# A minibinder against a bacterial mRNA interferase

The target was a bacterial mRNA interferase.

Target sequence: MTPTRGTVLLLDLDPTMGHEQRGLRPCIVVSDPEVAADQRFPLIGVVPVTRTAAVGALYPPLEAGSSGLTSRSYALIDHVRSVDKRRIRRSYGRIGNGEMAAIDEGLTLFLCLDGERRSSSGEADERGR

Starting binder: MPMKASLKERREMADEAKRIYKKYNVKELLKNKDYEIIYDIIKGYSDDFITIFVMGLGPVKRQ

The predicted pose of the binder on its target:
Amino acid sequence: MTPTRGTVLLLDLDPTMGHEQRGLRPCIVVSDPEVAADQRFPLIGVVPVTRTAAVGALYPPLEAGSSGLTSRSYALIDHVRSVDKRRIRRSYGRIGNGEMAAIDEGLTLFLCLDGERRSSSGEADERGR
Amino acid sequence: MPMKASLKERREMADEAKRIYKKYNVKELLKNKDYEIIYDIIKGYSDDFITIFVMGLGPVKRQ
């Protein structure tokens, strides 16, 4: 029962982080599936989603459907985080390949994972055009 | 809540993650499935650094 990249999870985010409703948030799995599968590594990388519309390459849209998302949502790439796997409450389906590719592109730029391209303009990456 | 690290700080953390990958031979630790050691190496770092480090462990980055 190992979540793959693009899987929608319902995560229990600690109440100390919120002043309002609930700690349960949908999130997209973005970490390496081999690391995510191993019980000895406690963390999984996730990108939370929101129904609040947002514009930009850091906020790609995600359609409702077989993924388990009930309404059009937006990935919050600049909210990427590692969380303890014990926070997982439910696993749903997967987002589309095009949607995952958009998230991967934004993550690579936002987290500076593109390797030897550090000399290029970093400010453009933050704008998420 | 958004990641607190600025772009400059994220670049610095990515560079530091690369140094740590080399210093501790993390590629070999991954092949040997020594995940407890990998976690011990990073658990004292900030949440932002840990996120950047973990995202860099993917199969493409190990090449």

All structures and outcomes described here were predicted by computation, and none was tested experimentally.

## Helix 1 and the target's C-terminal region

The first candidate carried p.Asp15Tyr. In the starting binder, which served as the template, Asp15 formed a salt bridge with target Arg118. Under this mutation, predicted binding was essentially unaffected. The tyrosine merely grazed target Glu116, suggesting that the salt bridge had contributed little.

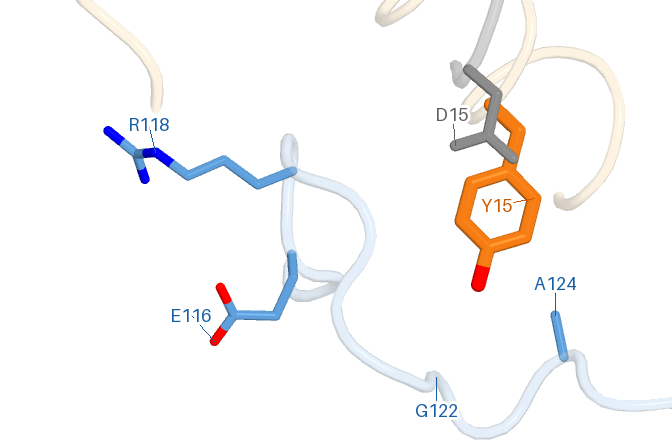
Close-up of p.Asp15Tyr near target Glu116 and Arg118, with the old side chain gray, the new one orange and target residues blue. Dashes in these pictures mark polar contacts in a single prediction; the discussion ignores those that don't recur across predictions.

The mutation p.Arg11Ser shortened a side chain that lay against target Cys112. Predicted binding by this variant resembled that of the template. Serine instead touched and hydrogen-bonded to target Arg118, perhaps trading one modest contact for another.

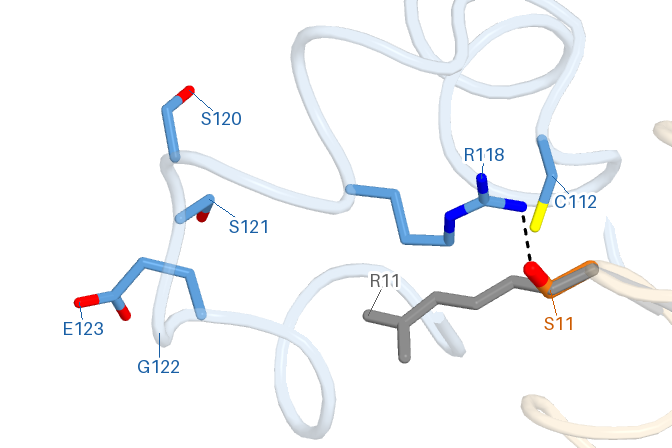
The p.Arg11Ser site with target Cys112 and Arg118.

## Helix 3 and the ends of the binder

In helix 3, p.Glu36Asp altered a residue that only brushed target Arg40. Modelled binding after the mutation was stronger, and this candidate became the template. Aspartate kept the negative charge on a shorter arm but also only brushed Arg40, so the contacts did not explain the gain.

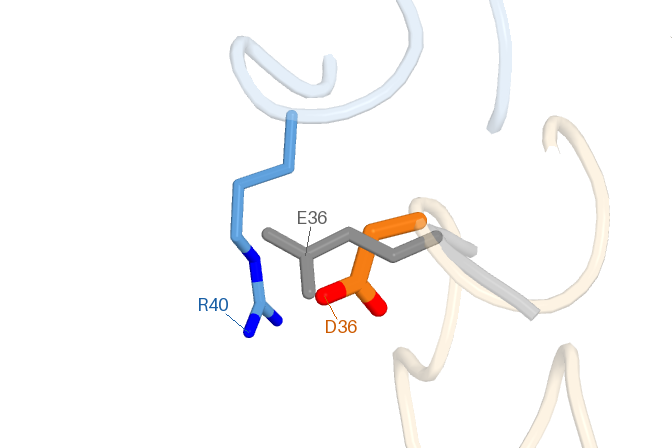
The p.Glu36Asp site beside target Arg40.

Near the C-terminus, p.Arg62Pro replaced an arginine that had paired with target Asp32 in the starting binder but had no lasting contact in this template. Following the mutation, predicted binding was reduced. Proline made no stable contact either, while binder Ile38, Met55 and Leu57 lost their packing on target Phe41, Ser31 and Val35, respectively. Lacking a backbone NH, proline may have disturbed helix 4 and the way it sat.

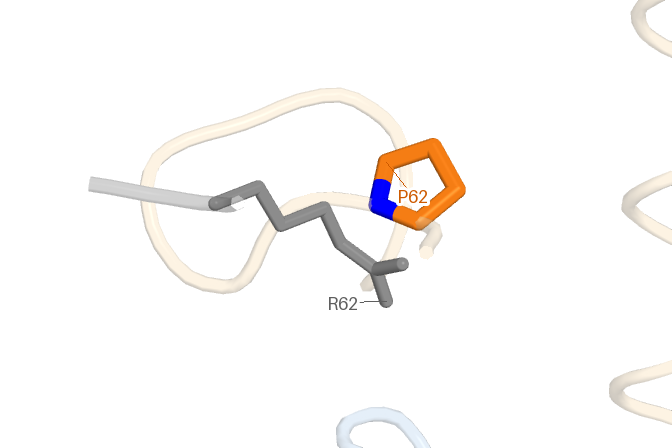
Close-up of p.Arg62Pro, with the old binder laid onto the new pose and no target residue near enough to draw.

At the N-terminus, p.Pro2Ala removed a ring that rested on target His79. Were the binder to adopt it, the expected result would be little change in binding. Alanine touched target Asp78 and hydrogen-bonded to His79 through its backbone, so the ring appeared dispensable.

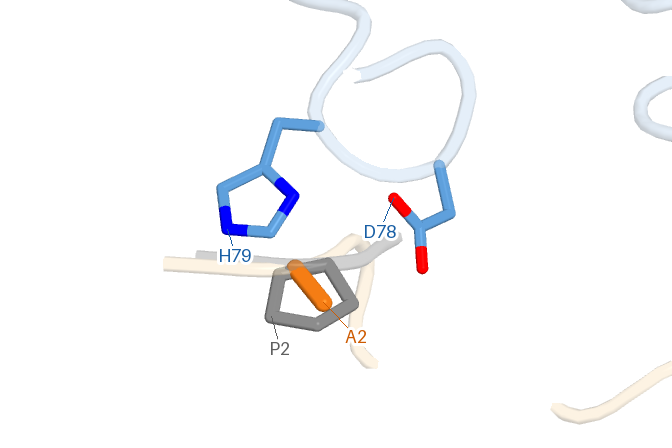
The p.Pro2Ala site with target Asp78 and His79.

## Helices 1 and 4 at the hydrophobic surface

The mutation p.Arg10Ala truncated an arginine that lay against target Phe110 and hydrogen-bonded to its backbone. In the model, it rendered the binder far less sticky toward the target. No reliable bound arrangement emerged, suggesting that the arginine had helped to hold helix 1 in place.

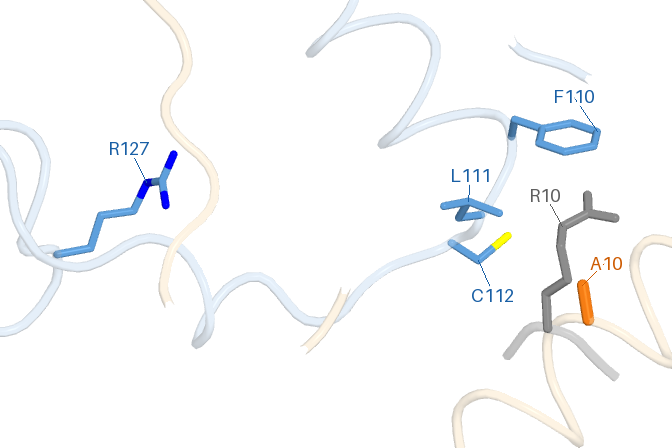
The p.Arg10Ala site with target Phe110, Leu111 and Cys112.

In helix 4, p.Met55Ile changed a residue in contact with target Val30, Ser31 and Leu111. Under this mutation, predicted binding was better, and the candidate became the template. Isoleucine kept those partners and added target Gly45 and Val80, while binder Lys33 and Tyr35 picked up target Glu34. The branched, less flexible side chain probably fitted this largely nonpolar hollow more snugly than methionine.

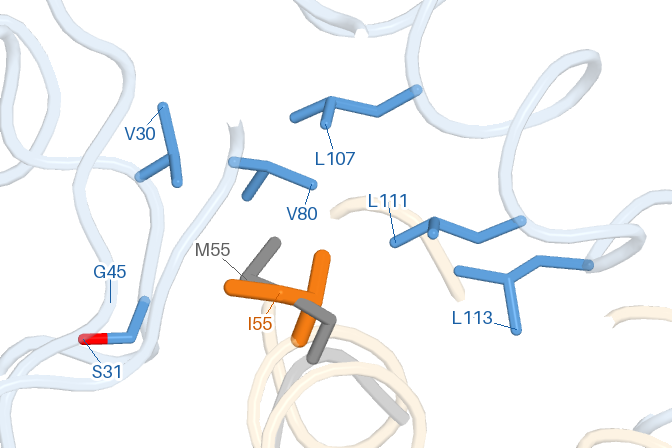
The p.Met55Ile site among target Val30, Ser31, Gly45, Val80 and Leu111.

With p.Arg10Phe, an aromatic ring replaced the arginine that packed and hydrogen-bonded at target Phe110. Predicted binding by this variant trailed far behind that of the template. The ring still met Phe110, but the hydrogen bond was gone, the binder shifted, and its Ala14 left target Cys112. Together with the alanine result, this implied that bulk could not replace arginine's bond to the backbone.

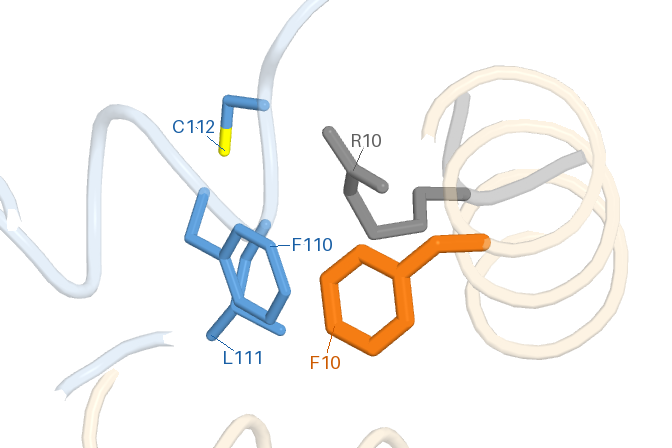
The p.Arg10Phe site with target Phe110, Leu111 and Cys112.

The mutation p.Ile50Leu reshaped a side chain that scarcely reached target Leu43 and Ser82. Computed binding afterward was about the same. Leucine settled against Leu43, but this contact evidently added little.

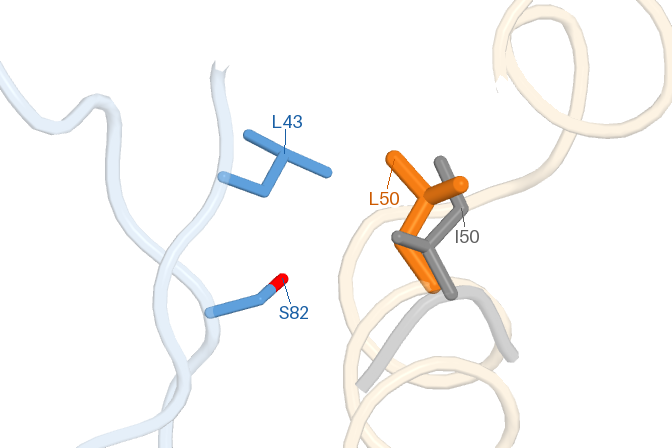
The p.Ile50Leu site with target Leu43 and Ser82.

Farther along helix 4, p.Pro59Tyr replaced a proline that touched target Arg5 and Asp32. Following the mutation, predicted binding was enhanced, and this candidate became the template. Tyrosine lay against target Thr108 and Leu113 and hydrogen-bonded to Thr108. Binder Ile55 now also reached Leu113, and binder Lys61 formed a salt bridge with Asp32. The ring probably extended the nonpolar interface, although removing proline from the helix may also have helped.

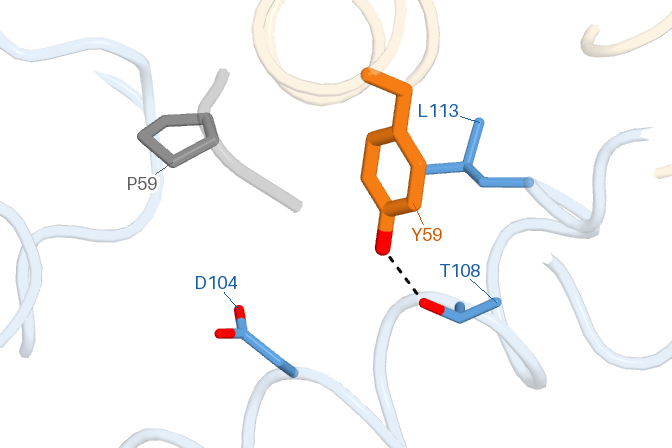
Close-up of p.Pro59Tyr with target Asp104, Thr108 and Leu113, the old binder laid onto the new pose.

## The Phe41 loop and the edges of the interface

In helix 3, p.Tyr39Asn removed a ring that spanned target Phe41, Pro42 and Leu43. Were the binder to take on this mutation, the predicted result would be a loss of binding strength. Asparagine reached only Pro42, and the contacts of binder Lys33 rearranged. A small polar group was probably a poor cover for this hydrophobic stretch.

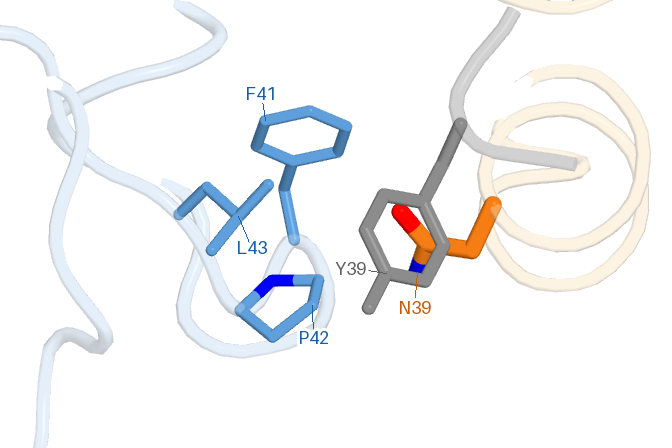
The p.Tyr39Asn site with target Phe41, Pro42 and Leu43.

The mutation p.Pro2Arg put a positive charge in place of the proline on target His79. It left the modelled binder about as sticky as before. Arginine touched His79 and formed a salt bridge with target Asp78, but such pairs often gain little at an interface edge, where water competes for both charges.

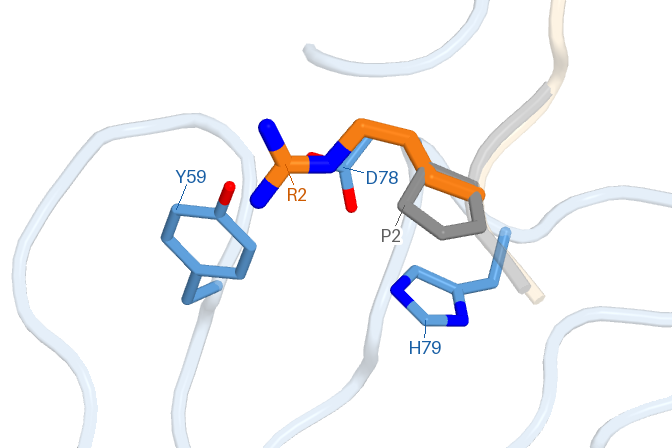
The p.Pro2Arg site with the target's Tyr59, Asp78 and His79.

The next candidate, p.Tyr35Trp, enlarged a ring nestled among target Glu34, Val35, Asp38 and Phe41. Under this mutation, predicted binding was far worse. Tryptophan kept those partners, reached target Arg40 and hydrogen-bonded to Asp38, while binder Ile55 lost target Ser31. The contacts did not readily explain so large a decline, though the bigger ring may have hindered the seating of helix 4.

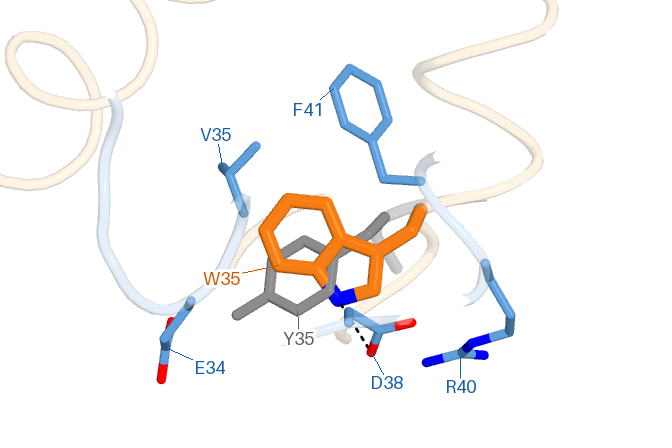
The p.Tyr35Trp site among target Glu34, Val35, Asp38, Arg40 and Phe41.

In helix 4, p.Tyr59Phe removed the hydroxyl from the ring that hydrogen-bonded to target Thr108 and covered Leu113. Predicted binding by this variant resembled that of the template. Phenylalanine packed on both residues without the hydrogen bond, which therefore seemed unnecessary.

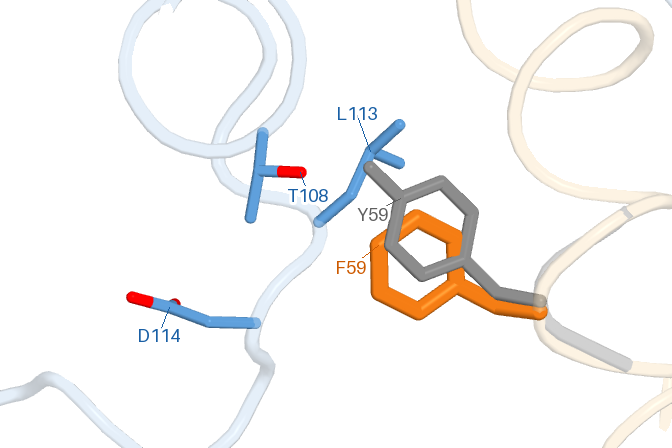
Close-up of p.Tyr59Phe with target Thr108 and Leu113, the old binder laid onto the new pose.

The mutation p.Ile38Ala trimmed a helix 3 residue in only marginal contact with target Phe41. Modelled binding afterward was weaker. Alanine's contact was also marginal, but binder Lys33 and Tyr35 both lost target Glu34. Isoleucine may have acted indirectly, by bracing this part of the binder.

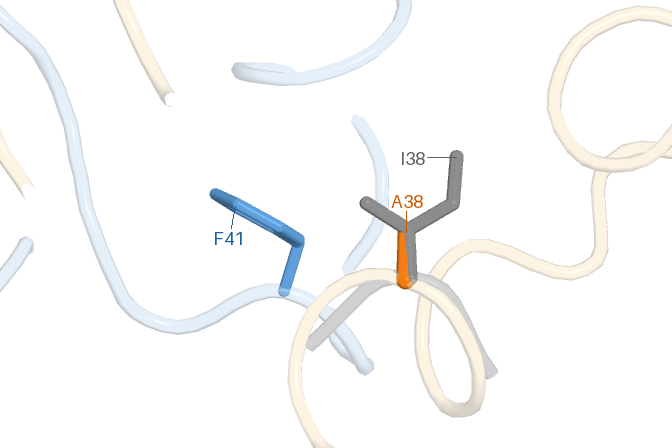
The p.Ile38Ala site beside target Phe41.

## Around target Cys112 and Leu113

In helix 1, p.Lys18Ala removed a charged side chain that had no persistent partner on the target. Following the mutation, predicted binding was essentially unaltered. Alanine found no partner either, as expected of a position outside the working interface.

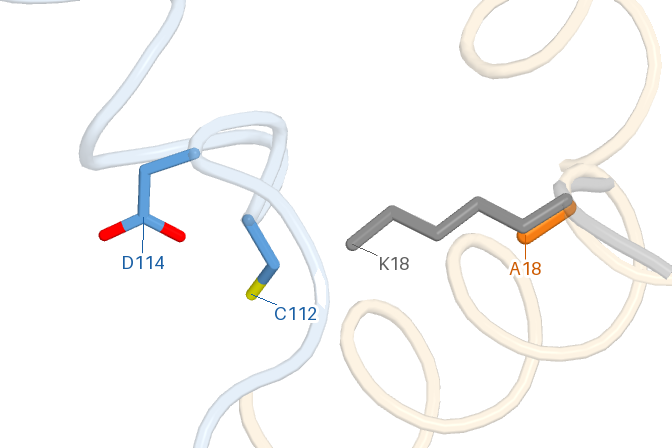
The p.Lys18Ala site near target Cys112 and Asp114.

The mutation p.Tyr59Trp enlarged the ring lying on target Thr108 and Leu113. Were the binder to adopt it, no appreciable change in binding would be expected. Tryptophan reproduced both the packing and the hydrogen bond to Thr108. Since tyrosine, phenylalanine and tryptophan fared alike, this site appeared to accept aromatic rings of varied size.

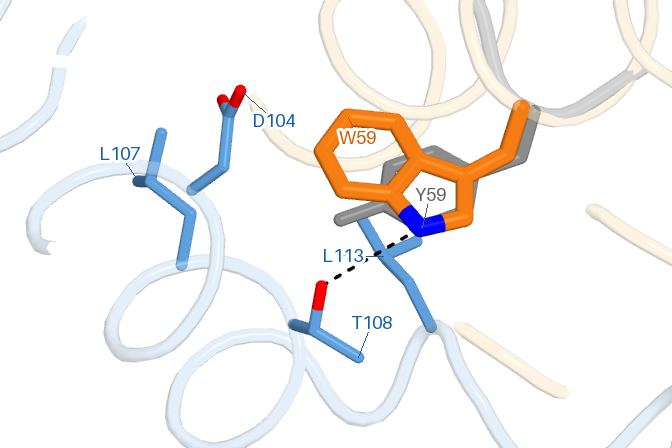
The p.Tyr59Trp site with target Asp104, Leu107, Thr108 and Leu113.

The mutation p.Leu7Glu placed an acid where leucine had just skimmed target Cys112. It made the modelled binder no more or less sticky. Glutamate had no sustained target contact, suggesting that the leucine's light touch had mattered little.

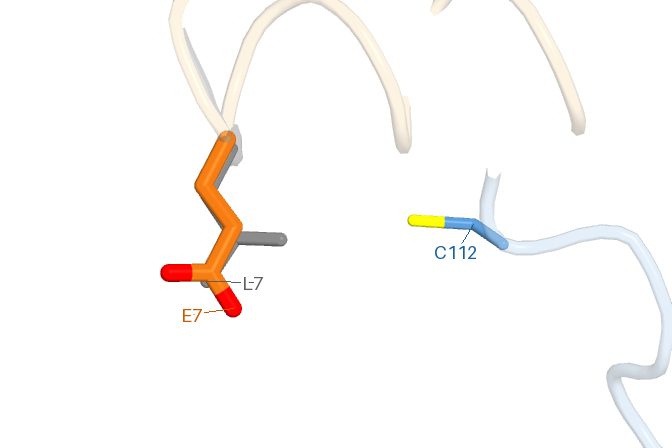
The p.Leu7Glu site near target Cys112.

## The interface as a whole

The best design combined p.Glu36Asp, p.Met55Ile and p.Pro59Tyr. Its interface was modelled with confidence, and it was predicted to bind far better than the starting binder.

Final binder: MPMKASLKERREMADEAKRIYKKYNVKELLKNKDYDIIYDIIKGYSDDFITIFVIGLGYVKRQ

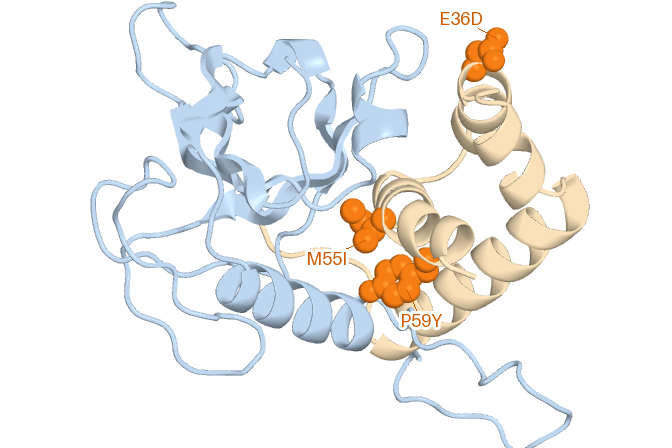
The whole final complex, with the target pale blue, the binder pale orange and side chains that differ from the start as orange spheres.

The predictions favored a binder with Arg10 hydrogen-bonded to the backbone of target Phe110, a branched hydrophobic residue at position 55 in the hollow around target Val30, Val80 and Leu111, and an aromatic ring at 59 over target Thr108 and Leu113. Along helix 3, they favored tyrosines at 35 and 39 against the target's Phe41 region, supported by Ile38. Aspartate was preferred to glutamate at 36 and formed a salt bridge with target Arg40 in the final model. Binder Met3, Thr51, Ile52 and Val54 also lined the interface but were never varied.

Binder positions 2, 7, 11, 15, 18 and 50 tolerated the mutations tried, and new contacts there brought no predicted benefit. The models argued against replacing Arg10 with a nonpolar residue, enlarging Tyr35 to tryptophan, shrinking Ile38 or Tyr39, or placing proline at position 62.